# Mutations at the interface of a nanobody with a metal dependent phosphohydrolase

## The starting interface

The starting design is a nanobody (VHH) of 113 residues, set against a metal dependent phosphohydrolase from Thermoanaerobacteraceae. All structures and binding effects described here are computed predictions, and none is an experimental measurement.

Target sequence: MEVYNYSEYYLIKHLMTSLKHYHYITYLHSIRVAKLTYLVSKKLGLPKEEQIYNCKGGLLHDIGKVLVPVAILDKPGSLTELEYEFVKIHPSYGAEMLKIFPSLKDLIPGVLYHHERLDGSGYPFGVSIIPLNAQIIGICDSFDAMTTKRPYNEKRLKSIHEAIFELKTQPQKYNYKIVEALEEVLWDKKGDQQHFISIRDVQN

Starting nanobody: DVQLQASGGGSVQAGGSLRLSCVASQNIDDFYALGWYRQVPGSQRERVALITGDQIEYAGSVEGRFTISRDNAKNSIYLQMNNLKPEDSAVYYCRAYRLGSYWGQGTQVTVSS

Folding the sequences together gives this model.
């Protein structure tokens, strides 16, 4: 029996296309998080391979949301406990989706643990020992969620300064060195810096 | 559907040991987390020990005394409980997590002074 192999690139492209068509807001969020995760990894001095690895994790971190009803994803106001439990499964859904493809299995930790926090207050497990890539993705994800206009959070949009302050004052949840790296990335206002990651690499 | 069968509970004097076992109806390699929790009447179920990937986390109250382990060939999860204290008396539940939690039926541990 012949097994069909897809390059990692085309698999990620197909998954991101599915996310784009399912929930465009989450797709754009994922693109921004991927870019932030790449730049933060570079600022931390991680090897180039790890920078790219973390970027891919950032790109795919919310892929499991294709299994969460759009009505919940777009709901104005507060979620019920049941609706919130549906949303909290998305890291596990994402891990299941990546598991199908051997070439994507190494990306699972960033997807599965990106909502874990260092004080054990996160999900899905409530663990405090968190892979470095998931720590980076989680911080960039939290930052983007605080600073990007959303239908239900328009009144509560935080400035960059407010978001960084919130992250810095919670070192029990967020790795302080990673938050400092994110702050430095955001103060690098060179236009070329923002194009350092090719659009092709991020949009994969 | 996943079924977890817990066993190994019983009565023991303070300072004694017990070993809990939990057998899963499917391959335990398929789960993202495997663990033991405990509950006394009127309280919330609390985490005792959890395996996630290659990492293990213990509740502070049991660290150094309890050891979680797994045997993939037997689809089993174990909790070795040493130097037991009356405060460890509870119903112990095993947990496996994949797209939600599956729980064993519980096994009673009673530690007398």
């Amino acid at each position: 029996m012949e097994v069909y192999n897809y390059s990692e690139y085309y698999l990620i492209k197909h998954l991101m296309t599915s996310l784009k068509h399912y929930h465009y807001i989450t797709y754009l969020h994922s693109i921004r998080v991927a870019k932030l995760t790449y730049l933060v990894s570079k600022k931390l001095g991680l090897p180039k391979e790890e920078q790219i690895y973390n970027c891919k994790g950032g790109l795919l971190h919310d892929i499991g949301k294709v299994l969460v009803p759009v009505a919940i994803l777009d709901k104005p106001g507060s979620l019920t406990e049941l609706e919130y439990e549906f949303v909290k499964i998305h890291p596990s859904y994402g891990a299941e989706m990546l598991k199908i493809f051997p070439s994507l299995k190494d990306l699972i930790p960033g997807v599965l643990y990106h909502h874990e926090r260092l004080d054990g207050s996160g999900y899905p497990f409530g663990v405090s020992i968190i892979p470095l890539n998931a720590q980076i993705i989680g911080i960039c994800d939290s930052f983007d969620a605080m600073t990007t206009k959303r239908p239900y959070n328009e009144k509560r949009l935080k400035s960059i300064h407010e978001a960084i302050f919130e992250l810095k004052t919670q070192p029990q949840k967020y790795n302080y060195k990673i938050v400092e790296a994110l702050e430095e990335v955001l103060w690098d206002k060179k236009g070329d810096q923002q194009h350092f990651i090719s659009i092709r690499d991020v949009q994969n | 559907d996943v079924q977890l069968q817990a066993s190994g509970g019983g009565s023991v004097q303070a300072g004694g040991s017990l070993r809990l076992s939990c057998v899963a109806s499917q391959n335990i390699d398929d789960f993202y987390a495997l663990g033991w929790y405990r509950q006394v009447p009127g309280s919330q179920r609390e985490r005792v020990a959890l395996i996630t990937g290659d990492q293990i986390e213990y509740a502070g109250s049991v660290e150094g005394r309890f050891t979680i382990s797994r045997d993939n060939a037997k689809n089993s999860i174990y909790l070795q409980m040493n130097n037991l204290k009356p405060e460890d008396s509870a119903v112990y539940y095993c947990r496996a997590y994949r797209l939600g939690s599956y729980w064993g039926q519980g096994t009673q541990v009673t530690v007398s002074s």

Residues are numbered sequentially along each chain, with no antibody numbering scheme.

The nanobody covers a helical face of the target, including S92, E96, K99, L112 and Y113, and an adjoining loop from P124 to I129. In CDR1, binder Y32 lies between the helices and target F125, while binder A33 rests on F125. In CDR2, binder T52 meets target Y113 and F125, and binder Q55 and E57 follow the loop, whose backbone also accepts hydrogen bonds from framework R47. In CDR3, binder Y97, R98 and L99 gather around target S92 and E96.

Each trial mutates the best nanobody so far, called the template, and is compared with it.

## CDR2 at the loop and CDR1 at the helices

In trial 1, T52V scores below the template. Binder T52 rests against target Y113 and F125, and valine keeps both contacts while adding V127. The two side chains have nearly the same shape, so the threonine hydroxyl may be worth more here than the extra nonpolar contact.

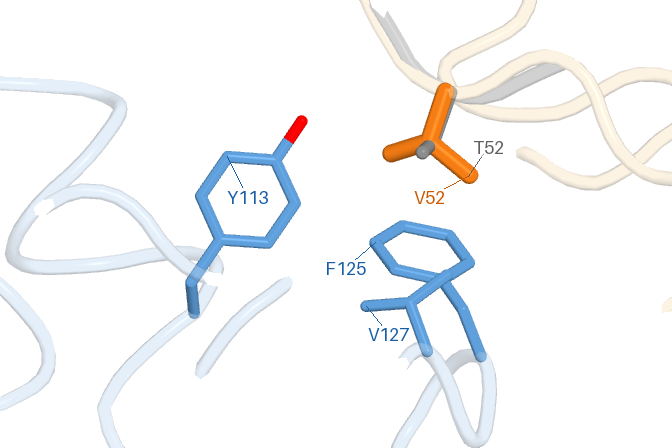
T52V beside target Y113, F125 and V127, with the old side chain gray, the new one orange and target residues blue. Only one of the repeated predictions is pictured each time, with dashes for its possible hydrogen bonds; the text follows the consensus of the predictions, so the two can differ.

Trial 2 introduces E57M, and predicted affinity is lower. The glutamate lies along target V127 and I129 and forms hydrogen bonds with the S128 side chain and the backbone of S128 and I129. Methionine retains only the V127 contact. Binder T52 and Q55 gain hydrogen bonds, although T52 loses its packing. These gains apparently cannot replace a carboxylate well placed to accept bonds from the loop.

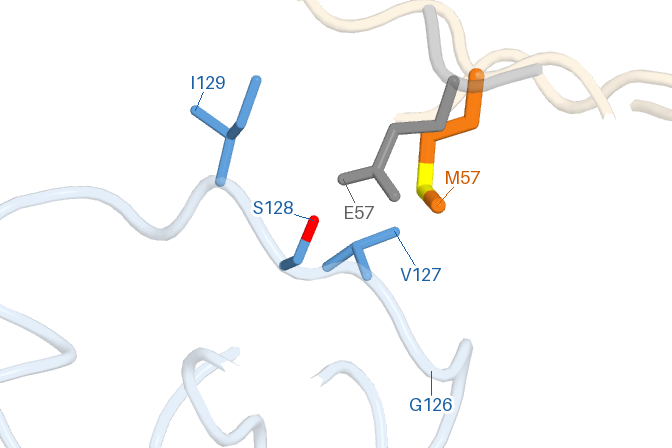
E57M with target G126, V127, S128 and I129.

The predicted effect of Y32N, in trial 3, is negative. The tyrosine contacts target A95, E96, L112 and F125 and hydrogen bonds to both the side chain and backbone of E96. Asparagine bonds to target E96 and K99 but packs only against L112. Polar contacts seem a poor substitute for the broad surface of a ring.

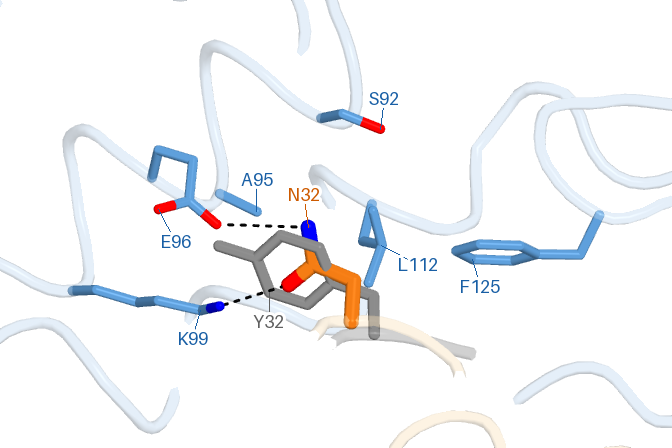
Y32N among target S92, A95, E96, K99, L112 and F125.

With T52A, trial 4 scores below the template. Alanine gives up the packing against target Y113 and F125, while the binder backbone at positions 52 and 53 forms hydrogen bonds to Y113. The lost side chain contact probably outweighs those new bonds.

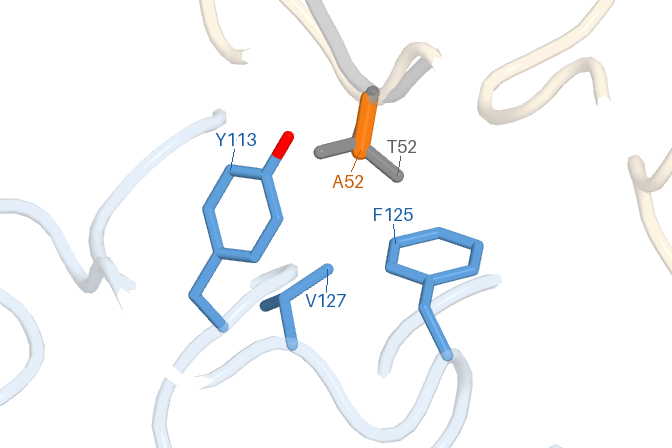
T52A near target Y113, F125 and V127.

## CDR3 at target E96 and CDR2 around target V127

Trial 5 tests R98A, for which predicted affinity is much lower. Binder R98 lies against target E96 and forms a salt bridge with it, despite the nearby positive charge of target K99. Alanine only grazes target S92 and E96, and binder T52 picks up a contact with V127. Losing the charge pair and the packing of the long side chain is the likely cost.

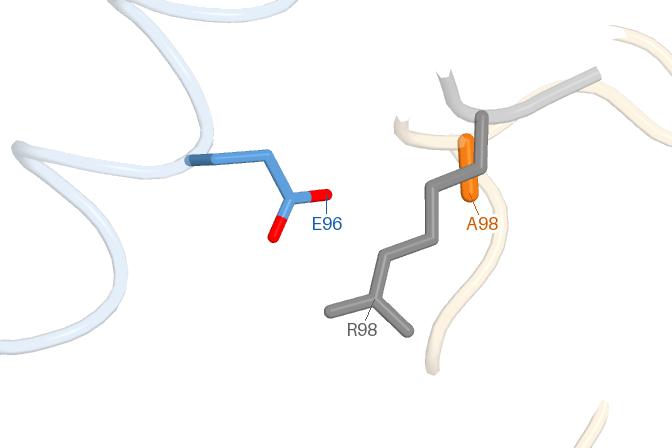
R98A opposite target E96.

In trial 6, T52L scores far below the template. Leucine keeps target F125 and reaches V127 but leaves Y113. Nearby, binder R47 loses its hydrogen bond to the F125 backbone, and binder Q55 no longer packs against target I129. This suggests that extra bulk at position 52 disturbs the fit along the loop.

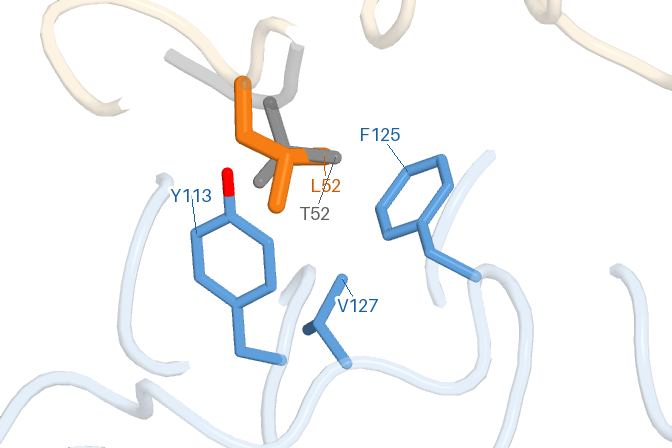
T52L with target Y113, F125 and V127.

E57A, in trial 7, has a strongly negative predicted effect. Alanine makes none of the glutamate's hydrogen bonds to target S128 and I129 and scarcely reaches V127. Binder T52 gains a bond to target Y113. The larger penalty than for methionine may reflect losing the packing as well as the polar contacts.

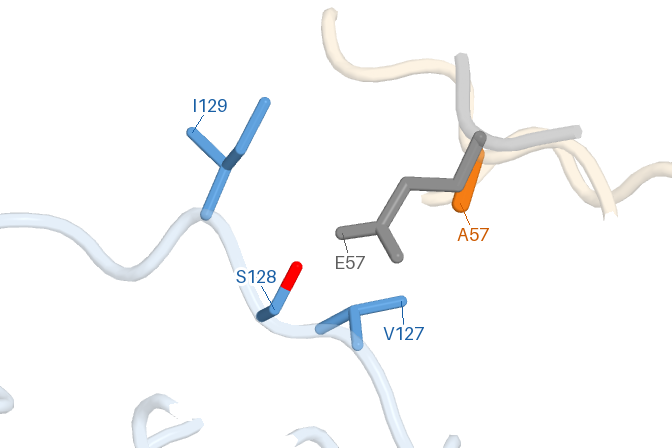
E57A alongside target V127, S128 and I129.

Trial 8 introduces L50R, and predicted affinity is much lower. Binder L50, in CDR2, makes only glancing contact with target F125 and V127. The variant cannot be placed reliably on the target, so its contacts are unknown. A long, charged side chain may be hard to accommodate beside these nonpolar residues. The starting design remains the template.

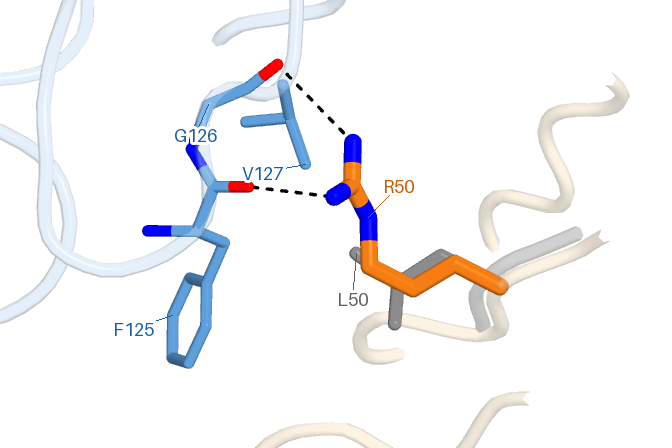
L50R near target F125, G126 and V127.

## The helical face and the surroundings of target F125

In trial 9, Y32W scores above the template. Tryptophan preserves the contacts with target A95, E96, L112 and F125 and extends to K99 and I108. A hydrogen bond to the E96 side chain persists, though the one to its backbone is lost. Binder L99 also gains contact with target I89, and binder R98 no longer sits close to the like charge of target K99. The larger ring plausibly fills this part of the site more completely. Y32W is carried forward into the template.

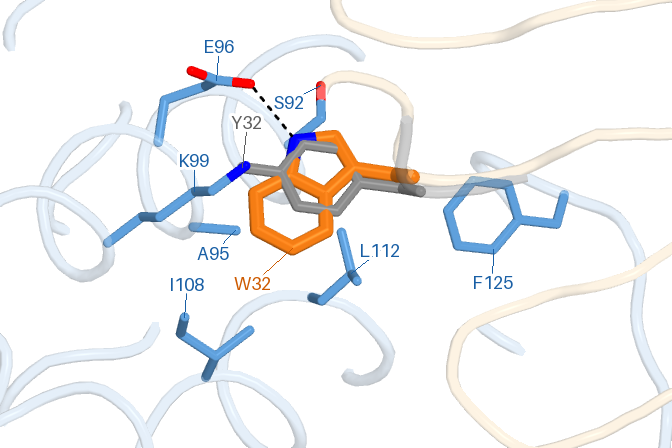
Y32W among target A95, E96, K99, I108, L112 and F125.

Trial 10 applies T52A to the new template, and the predicted effect is negative. Here the threonine hydrogen bonds to target Y113 as well as packing against Y113 and F125. Alanine offers only a backbone bond to Y113. A methyl group thus appears too small with either aromatic residue at binder position 32.

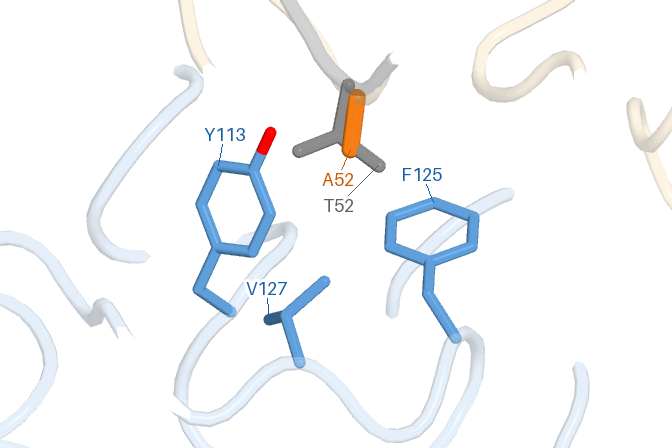
T52A beside target Y113, F125 and V127.

For Y97V, in trial 11, predicted affinity is lower. The tyrosine touches target S92, P124 and F125 and hydrogen bonds to S92, whereas valine reaches only F125. Elsewhere, binder L50 gains contact with F125 and binder R95 bonds to the P124 backbone, but binder R47 loses its bond to the F125 backbone. One reading is that a short, branched side chain cannot stand in for a ring beside target F125.

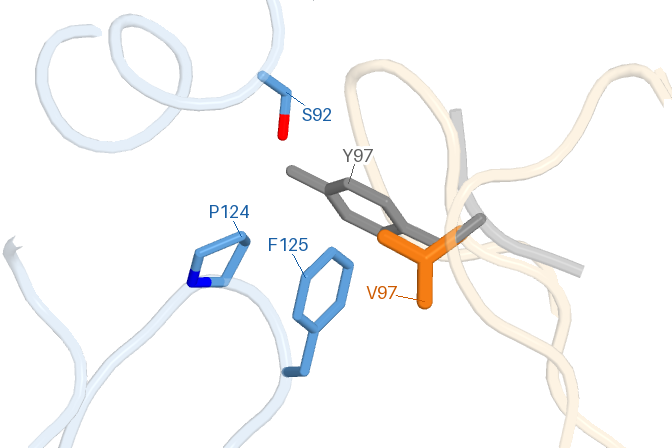
Y97V with target S92, P124 and F125.

Trial 12 tests D30F, which scores far below the template. Binder D30, in CDR1, only brushes target E96 and K99 in this template. The variant has no dependable predicted placement, so contacts cannot explain the result. Aspartate may suit the nearby positive charge of K99 or help to shape CDR1.

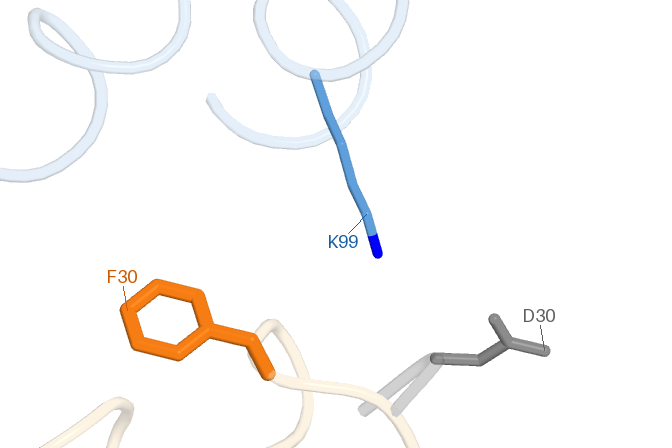
D30F near target K99, with the variant laid onto the template's pose.

The predicted effect of R98G, in trial 13, is strongly negative. The arginine supplies packing and a salt bridge at target E96, and its backbone now hydrogen bonds to target S92. How the glycine variant sits is uncertain. Removing the side chain rules out the salt bridge, and glycine may also loosen CDR3.

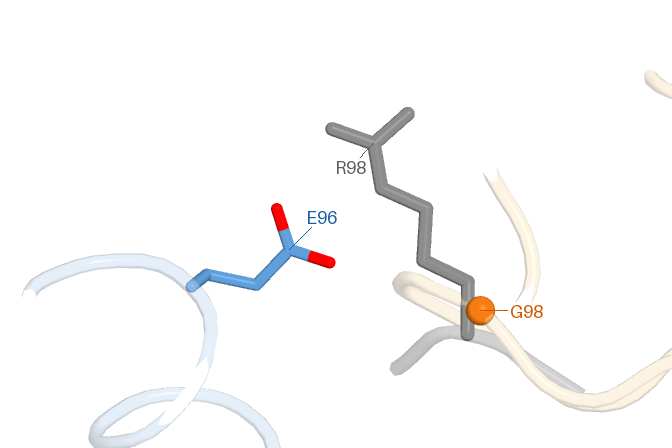
R98G near target E96, with the variant overlaid on the template's pose.

W32L, in trial 14, scores below the template. Leucine contacts target S92, A95 and E96 but loses K99, I108, L112 and F125, along with the hydrogen bond to E96. Binder L50 gains packing and binder T52 and Q55 gain hydrogen bonds, while Q55 and binder L99 lose packing against target I129 and I89, respectively. Hydrophobicity alone seems insufficient without the reach of a large, flat ring.

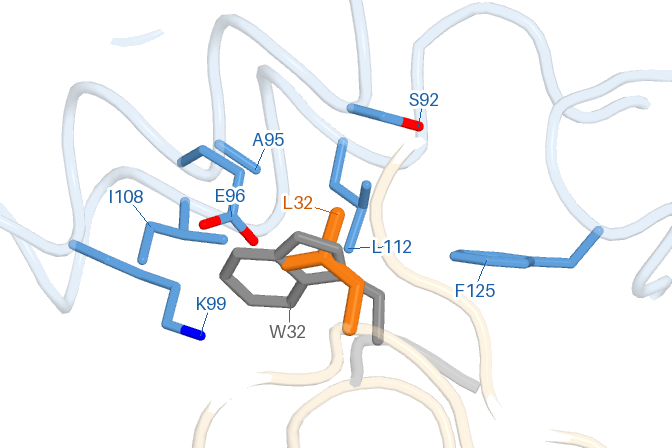
W32L among target S92, A95, E96, K99, I108, L112 and F125.

## CDR3 and the target loop from P124 to I129

In trial 15, R95K scores about level with the template, which keeps its arginine. Binder R95 lies at the fringe of target P124 and F125, and lysine makes no persistent target contact. Binder Q55 gains a hydrogen bond to the backbone of target I129. An exchange that preserves charge appears to matter little at this peripheral position.

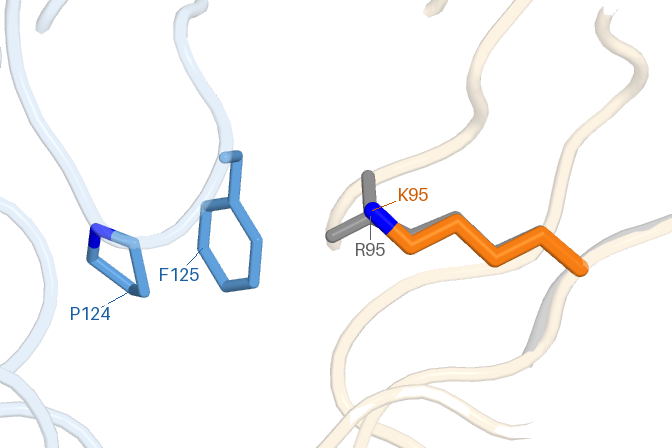
R95K beside target P124 and F125.

Trial 16 introduces E57T, and predicted affinity is lower. Threonine holds no lasting contact with the target, so the packing against V127 and I129 and the bonds to S128 and I129 disappear. Although polar, it probably lacks the length and the carboxylate needed to engage the loop.

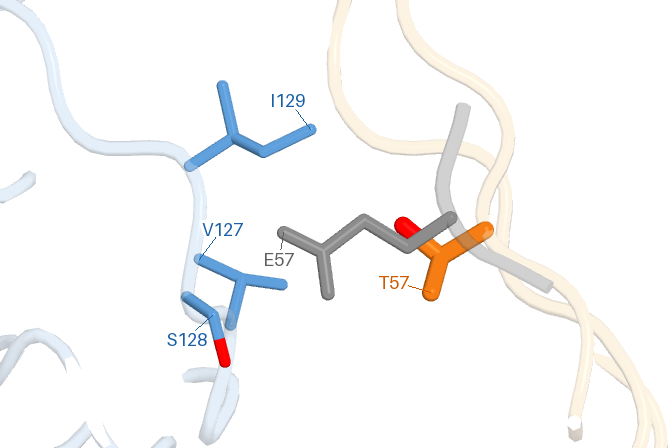
E57T with target V127, S128 and I129.

Y97F, in trial 17, has a positive predicted effect. Phenylalanine stays against target F125 while giving up the hydrogen bond to S92 and the packing against S92 and P124. The contacts alone do not explain the gain, since valine also touches only F125. The ring may be what matters, with the tyrosine hydroxyl costing more to remove from water than its bond returns. Y97F joins Y32W in the template.

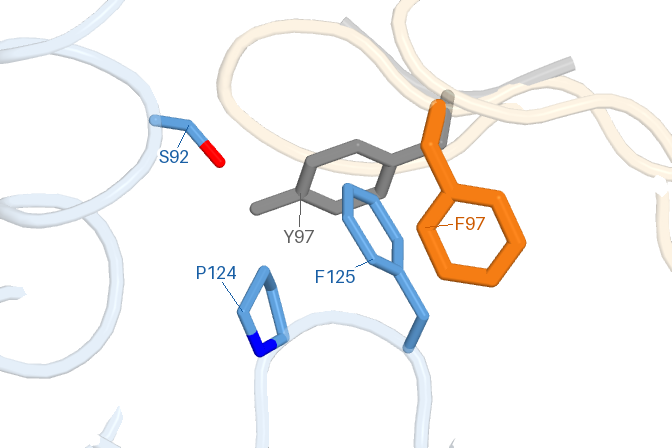
Y97F near target S92, P124 and F125.

With R98S, trial 18 scores far below the template. Serine loses the salt bridge and packing at target E96, and the backbone bond to target S92 gives way to a faint contact. Together with alanine and glycine, this suggests that small, neutral residues cannot replace arginine, although the trials do not separate its charge from its length.

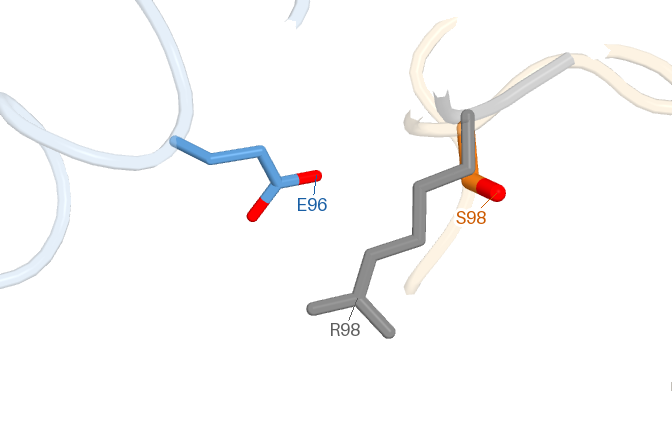
R98S opposite target E96.

## The resulting interface

The best design overall is Y32W/Y97F. It scores above the starting nanobody, and its interface is predicted with confidence.

Final nanobody: DVQLQASGGGSVQAGGSLRLSCVASQNIDDFWALGWYRQVPGSQRERVALITGDQIEYAGSVEGRFTISRDNAKNSIYLQMNNLKPEDSAVYYCRAFRLGSYWGQGTQVTVSS

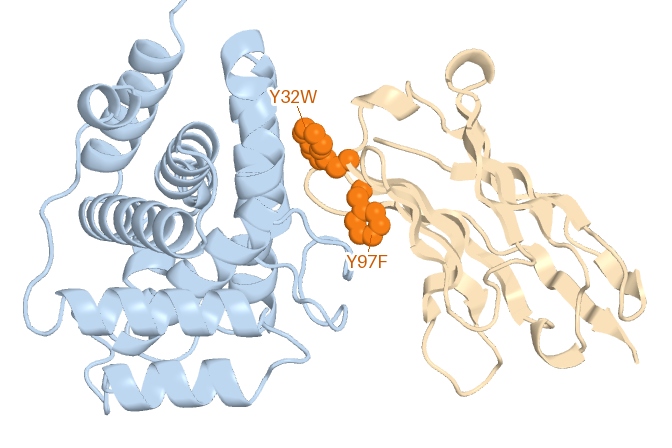
The whole final complex, with the target pale blue, the binder pale orange and the Y32W/Y97F side chains as orange spheres.

Against this target, the predictions favor aromatic packing around target F125, flanked by polar anchors. Binder position 32 does best with tryptophan, which spans from F125 to the helices and still hydrogen bonds to target E96. Binder position 97 favors phenylalanine over both tyrosine and valine. The anchors are binder R98, whose long, positive side chain pairs with target E96, and binder E57, whose carboxylate engages the loop at S128 and I129. Binder position 52 favors the modest size and hydroxyl of threonine beside target Y113. Binder A33, R47, Q55 and L99 also make contact, but their preferences are untested.

The predictions argue against small, neutral residues at binder position 98, loss of the carboxylate at 57, loss of the ring at 32 or 97, and either trimming or enlarging 52. They also disfavor arginine at 50 and phenylalanine at 30, so a position that makes little contact with the target is not necessarily free to change.